Nanobody substitutions against ribosome hibernation promoting factor

The target was ribosome hibernation promoting factor from the Bacteroidota/Chlorobiota group: MNVQVTARRFKAHDSLREYAQNEVSKLERYFDNIIGADVILSFEKPRDSVKTAEISLSVYSKKIIAKESSDDFIKSIDLAVAKLERQLNRYKSKKRDKKRSSSKVLV

The starting nanobody, numbered sequentially rather than by an antibody scheme: ELQLVESGGGLVQAGGSLTVSCAASGFYFRVRVMGWSRQAPGKERELVAYIDSDGDTNYEDTVKGRFTISRDNAKNTLYLQMNSLKPEDTAMYYCARLLQIGLTVLYWGQGTQVTVSG

In silico complex, binder last:
Amino acid sequence: MNVQVTARRFKAHDSLREYAQNEVSKLERYFDNIIGADVILSFEKPRDSVKTAEISLSVYSKKIIAKESSDDFIKSIDLAVAKLERQLNRYKSKKRDKKRSSSKVLV
Amino acid sequence: ELQLVESGGGLVQAGGSLTVSCAASGFYFRVRVMGWSRQAPGKERELVAYIDSDGDTNYEDTVKGRFTISRDNAKNTLYLQMNSLKPEDTAMYYCARLLQIGLTVLYWGQGTQVTVSG
């Protein structure tokens, strides 16, 4: 999967770019129909407390998008990835014929 | 930078109790599915318990009712309280961060050894 990371109007440290790329790439280990991903890192307001991660996945013929903001880019990336995981799960369930009432019966 | 550090393992007699802990760093712990895997001598690693971001827990049948997984999101710490331990619970216990769907283990730590004698 090709993951492109863009930092808008700032220079992201290599470790931040690598984190974003690694976490997004791992989604392909479970969802093999992800063609590519774009990660946009930005400040919500000119360079201050709101750090936004917008992640767009190209899946089949459409895009699945999550945008999250917080005081930290790692946190915003993790929030966005968690949201994409939930969206991908719903998408996978609709493409597959079966869904049990619960995928895990352990209580 | 991502780290999972287990502690609290040791030697315990059958029927005893032990709690293992995992300190997590380098990611936003609160939103991630966390779990414990174990690997007994000569066996494959198996997922024993997991806990999602909402605090919902799941257990493998052989430990259900004896083990309790919990998390402290303020301390970025995962716990496994093990009661009524049996010799077959002897294993290396690994803290695991899971992919939310399919419960694939993405990362695990170095492990902490739990040995149950008797």

Every structure and every effect on binding described here was predicted by computer, not measured.

1. G26F/T57I/I101P made the starting nanobody less likely to bind, by the model. In CDR3, I101 had rested against target Y30, F31 and N89. Proline may have removed that packing or bent the loop, but the candidate had no reliable pose in which to check. The start remained the parent sequence, the best design so far and the basis for the next candidate.

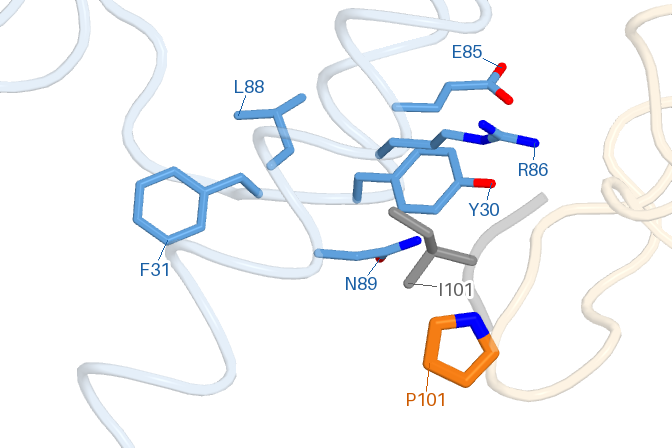
I101P is shown near target Y30, F31 and N89, with the old side chain gray, the new one orange and target residues blue. These views use one predicted model apiece and draw its polar contacts as dashes; some don't hold up in repeat predictions, and the text doesn't count them.

2. With F27R/Y28W/Y59W, the model judged binding less likely. In CDR1, Y28 had lain against target K75, D78 and L79, while F27 only grazed the surface; Y59 in CDR2 had no lasting contact. The candidate could not be placed with confidence, leaving the cause open.

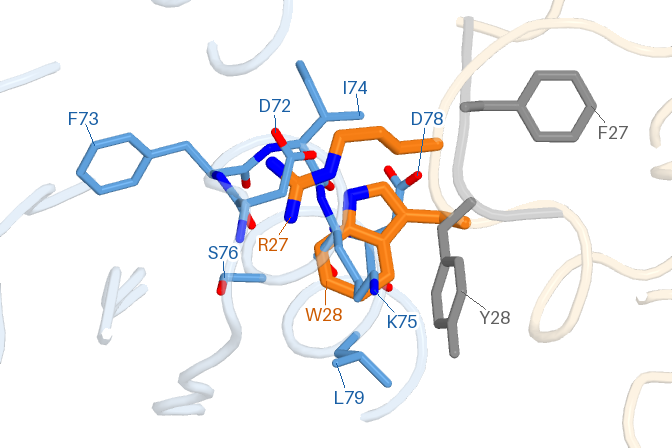
Y28W and F27R are laid onto the parent pose beside target I74, K75, D78 and L79.

3. R30P/T57M/L106D was far more likely to bind, by the model, and became the parent sequence. Binder L106 had packed against target K26; aspartate kept that contact and added a salt bridge to the lysine. The pairing may have outweighed its closeness to the like-charged target E23 and the loss of binder R32's bridges to target D78 and E85. Binder positions 30 and 57 made no steady contact before or after, although proline could have stiffened CDR1, so the credit could not be assigned.

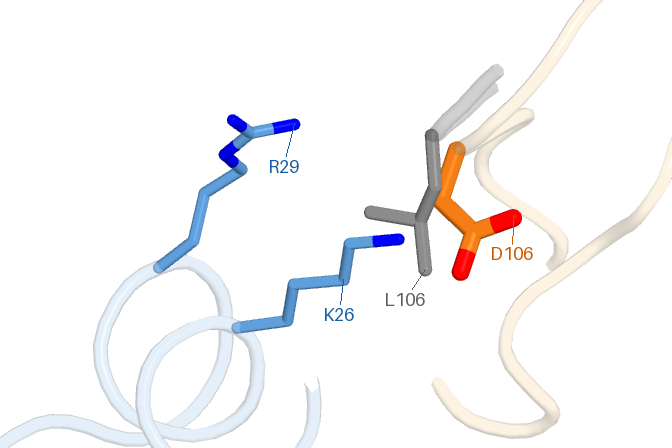
L106D is shown with target K26 and R29.

4. Y28W/V31A/I101L left the nanobody much less likely to bind, by the model. Binder W28 kept the tyrosine's contacts, and L101 reached target Y30 and L88 as well as N89. Binder V31, however, had covered target D78, L79 and A82, whereas alanine reached only D78. Lost hydrophobic packing there was one plausible cost.

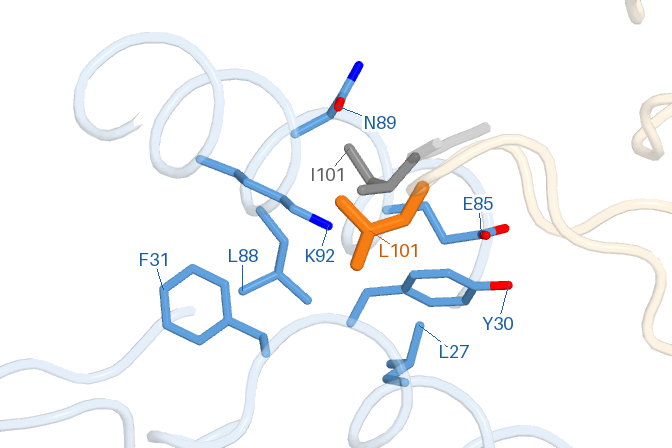
I101L appears among target Y30, L88 and N89.

5. The model rated V31H/I101S/D106E far less likely to bind. In a shifted pose, binder H31 lacked valine's contact with target A82, and binder Y28 lost target L79. In CDR3, S101 met target E85 instead of N89, while E106 kept the bridge to target K26 but approached E85, a possible source of repulsion.

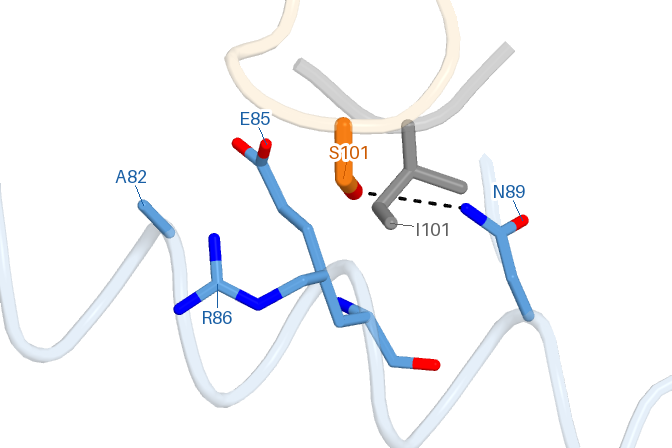
I101S is shown near target E85 and N89, with the old binder laid onto the new pose.

6. After G26A/F27D/R97K, predicted binding was far less likely. No dependable pose emerged. Binder F27 had sat at the edge of target Y19, I74 and D78, where aspartate might have been repelled, and lysine may have substituted poorly in binder R97's salt bridge to target E23.

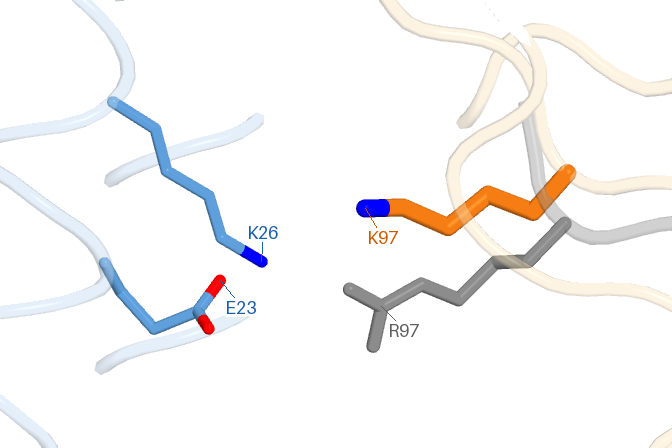
R97K is drawn beside target E23 and K26.

7. Y28L/R97K/T104N was much less likely to bind, by the model. The substitutions touched three contacts at once: binder Y28 on the target helix around D78, binder R97 with target E23, and binder T104 on target Y30. Without a trustworthy structure, their effects could not be separated.

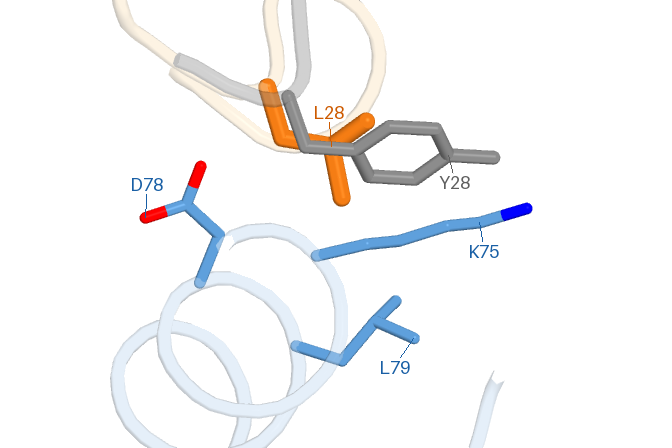
Y28L is shown against target K75, D78 and L79.

8. For V31L/R97Y/T104W, the modelled likelihood of binding fell sharply. The candidate's placement was uncertain, but tyrosine could not supply the positive charge that binder R97 had offered target E23. Larger side chains at binder positions 31 and 104 may also have crowded the interface.

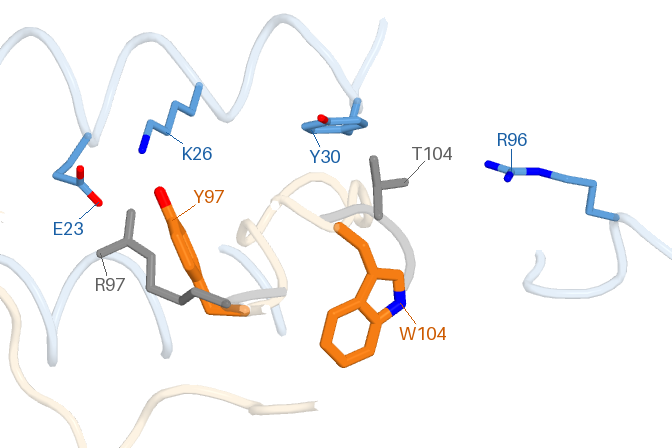
R97Y and T104W are laid onto the parent pose near target E23, K26 and Y30.

9. G26I/Y28F/V31W made binding far less likely in the model, which settled on no clear pose. Tryptophan may have been too large for the spot binder V31 had occupied against target D78, L79 and A82, though either of the other CDR1 substitutions could have contributed.

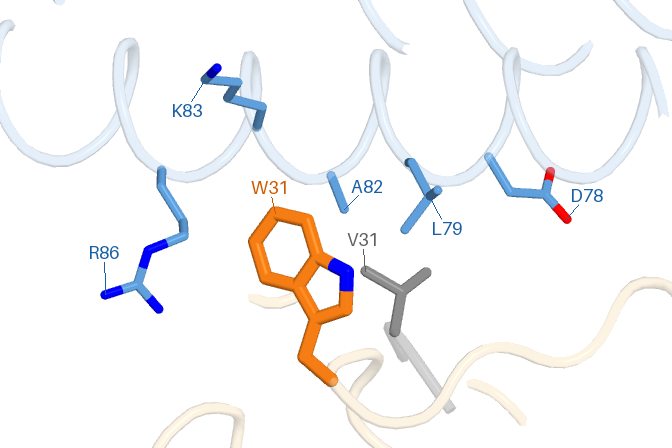
V31W appears with target D78, L79 and A82.

10. Y28H/V31I/I101Y was about as likely to bind as the parent sequence, by the model, and was not carried forward. The pose shifted, yet binder H28 preserved the tyrosine's packing and backbone hydrogen bond. Binder I31 lost target A82, while binder Y101 spread over target Y30, E85, R86 and N89 and formed a backbone hydrogen bond with Y30. Gains and losses may have cancelled.

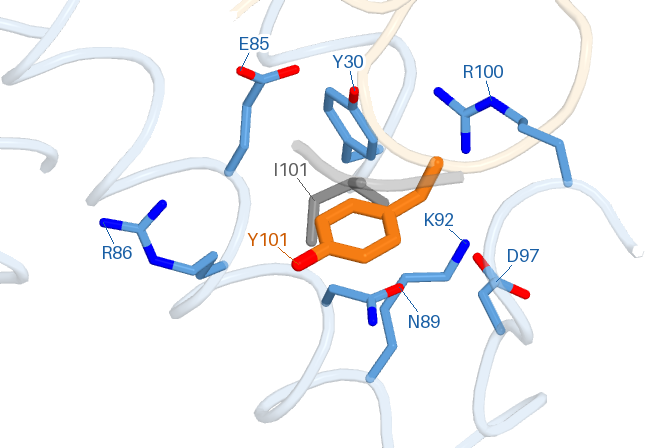
I101Y is shown among target Y30, E85, R86 and N89.

11. The model found V31D/R97I/D106P far less likely to bind and gave it no reliable pose. The substitutions removed the binder charges that had paired with target E23 and K26. They also put an acid where binder V31 had touched target D78, so poorer charge matching was a reasonable explanation.

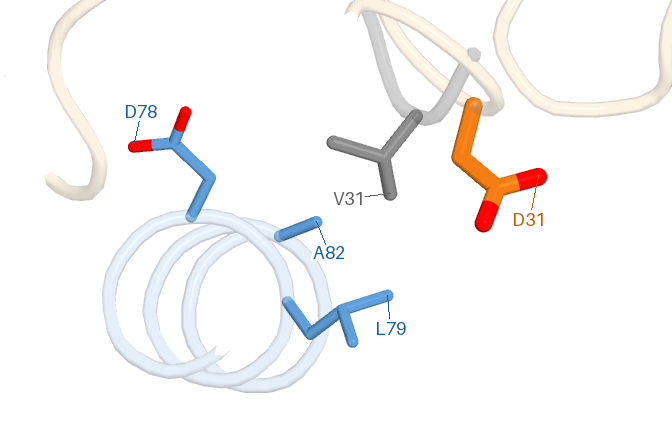
V31D is laid onto the parent pose beside target D78, L79 and A82.

12. Y28R/V31E/I101Y came out much less likely to bind, by the model, with no convincing placement. Binder Y101 had appeared in candidate 10 without a net penalty, which pointed toward the CDR1 substitutions. Charged side chains probably suited the patch around target L79 poorly.

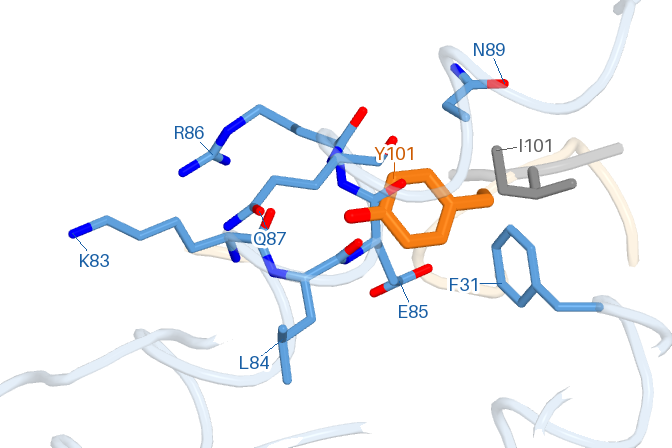
I101Y is laid onto the parent pose near target E85, R86 and N89.

13. With Y28W/I101K/V105W, binding became far less likely by prediction. Binder W28 retained its position's contacts, and binder W105 reached the target's own V105. However, the pose moved, binder K101 lost the contact with target N89, and binder Q100 lost its packing and backbone hydrogen bond to target E85. This suggested that part of CDR3 had come loose.

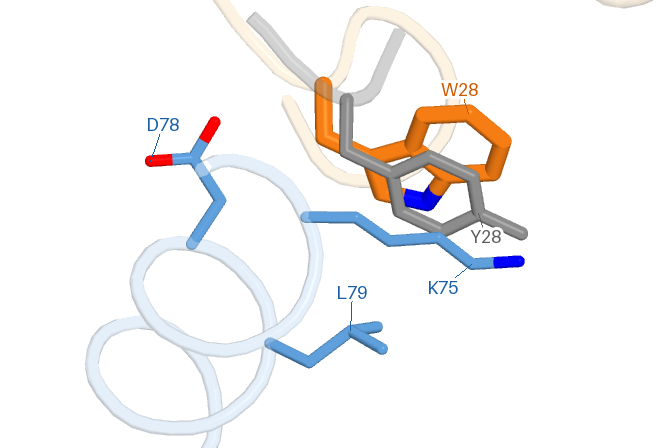
Y28W is drawn against target K75, D78 and L79.

14. G26Y/I101Q/T104S was less likely to bind, by the model. In an altered pose, binder Y26 packed against target Y19 and I74, and binder R32 regained its bridge to target D78. Meanwhile CDR3 positions 100, 101 and 104 let go of target E85, N89 and Y30, respectively. The CDR1 gains apparently did not compensate.

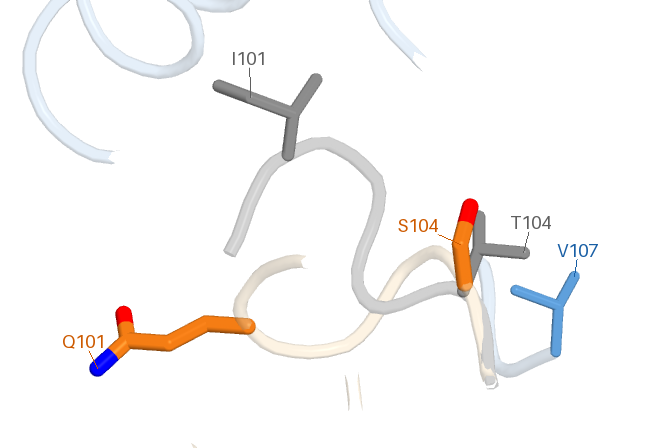
I101Q and T104S are shown with target V107, with the old binder laid onto the new pose.

15. R32K/L99G/G102P made the nanobody more likely to bind, by the model, and became the parent sequence. As the pose shifted, binder K32 bridged both target E23 and D78, where arginine had bridged only E23. Binder G99 gave up most of leucine's contact with target Y30, but binder P102 now lay against target R29 and Y30. Binder D106 switched its salt bridge from target K26 to R29, and binder T104 and Y107 gained hydrogen bonds to target R29 and E23, respectively. Glycine and proline may together have reshaped CDR3, although no substitution was tested alone.

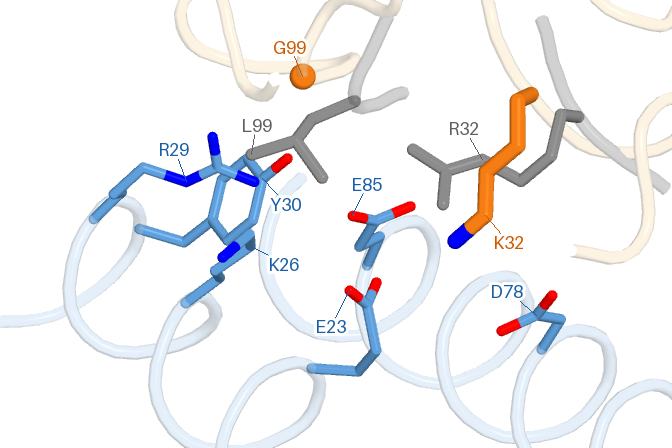
L99G and R32K appear with target E23, R29, Y30 and D78.

16. The model ranked Y28T/K32R/P102G far less likely to bind than the new parent sequence. No pose was dependable. The candidate reversed two of the substitutions just adopted and removed the ring at binder position 28, plausibly weakening packing near both target Y30 and target L79.

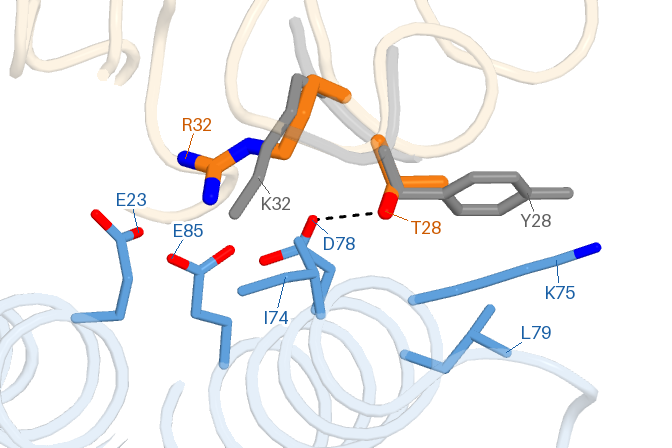
Y28T and K32R are shown near target E23, K75, D78 and L79.

17. F27L/S53G/R97K was much less likely to bind, by the model. The pose shifted, but binder K97 still bridged target E23, binder L27 still only brushed the surface, and position 53 stayed out of contact. The contacts did not explain the drop.

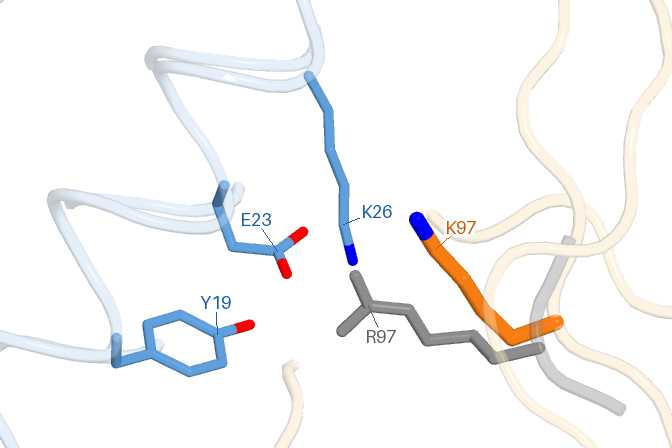
R97K is drawn with target Y19, E23 and K26.

18. G26Y/Y28D/Q100I sharply lowered the predicted likelihood of binding. The complex could not be modelled with confidence. Aspartate at binder position 28 replaced a broad ring with a negative charge near target D78, which could have cost packing and added repulsion.

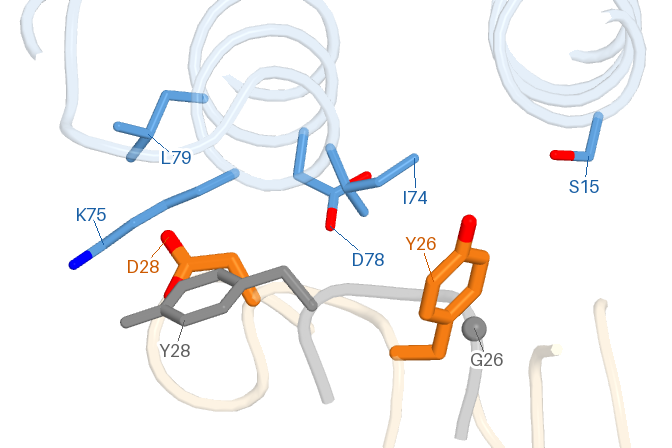
Y28D and G26Y appear beside target I74, K75, D78 and L79.

19. With G26Y/F27R/Q100G, the nanobody was far less likely to bind, by the model. Binder G26 and F27 had only skimmed target Y19 and I74, and binder Q100 had made a backbone hydrogen bond with target Y30. Moving glycines into or out of the loops may have changed their shape, but there was no reliable pose to confirm this.

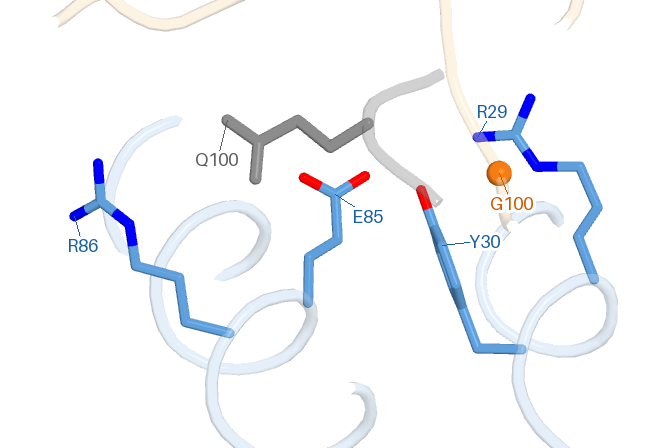
Q100G is laid onto the parent pose near target R29, Y30 and E85.

Candidate 15 ranked best overall. It carried R30P/R32K/T57M/L99G/G102P/L106D, had a confidently predicted interface and was far more likely to bind than the start, by the model.

Its sequence was: ELQLVESGGGLVQAGGSLTVSCAASGFYFPVKVMGWSRQAPGKERELVAYIDSDGDMNYEDTVKGRFTISRDNAKNTLYLQMNSLKPEDTAMYYCARLGQIPLTVDYWGQGTQVTVSG

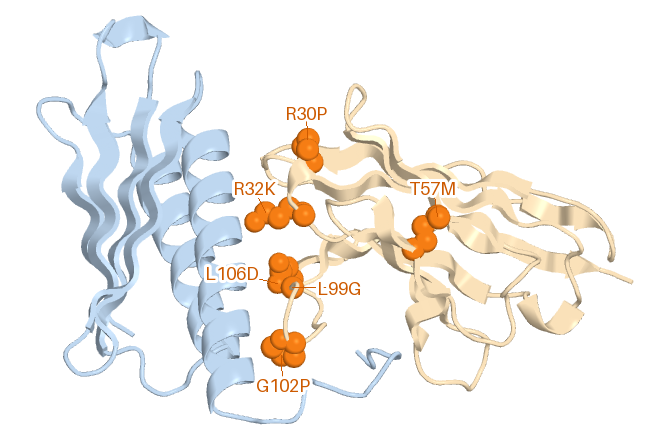
The whole final complex is shown with the target pale blue, the binder pale orange and the side chains that differ from the start as orange spheres.

For this target, the predictions favored a ring at binder position 28 against target K75, D78 and L79, and a compact hydrophobic residue at binder position 31 beside target A82. They also favored matched charges: binder K32 and R97 facing target E23, with K32 also reaching target D78, and binder D106 beside target K26 and R29. In CDR3, the preferred design placed nonpolar I101 and P102 around target Y30, while the hydroxyl-bearing T104 and Y107 made hydrogen bonds along the same helix. Binder R45, L47, L103 and W108 added packing against the target's tail at V105 and V107.

The predictions disfavored candidates that replaced binder R97, even with lysine, removed the ring at position 28, put an acid or a very large residue at position 31, or loosened CDR3's hold on the target. Because substitutions always came in groups, these preferences were inferred from combinations rather than established one position at a time.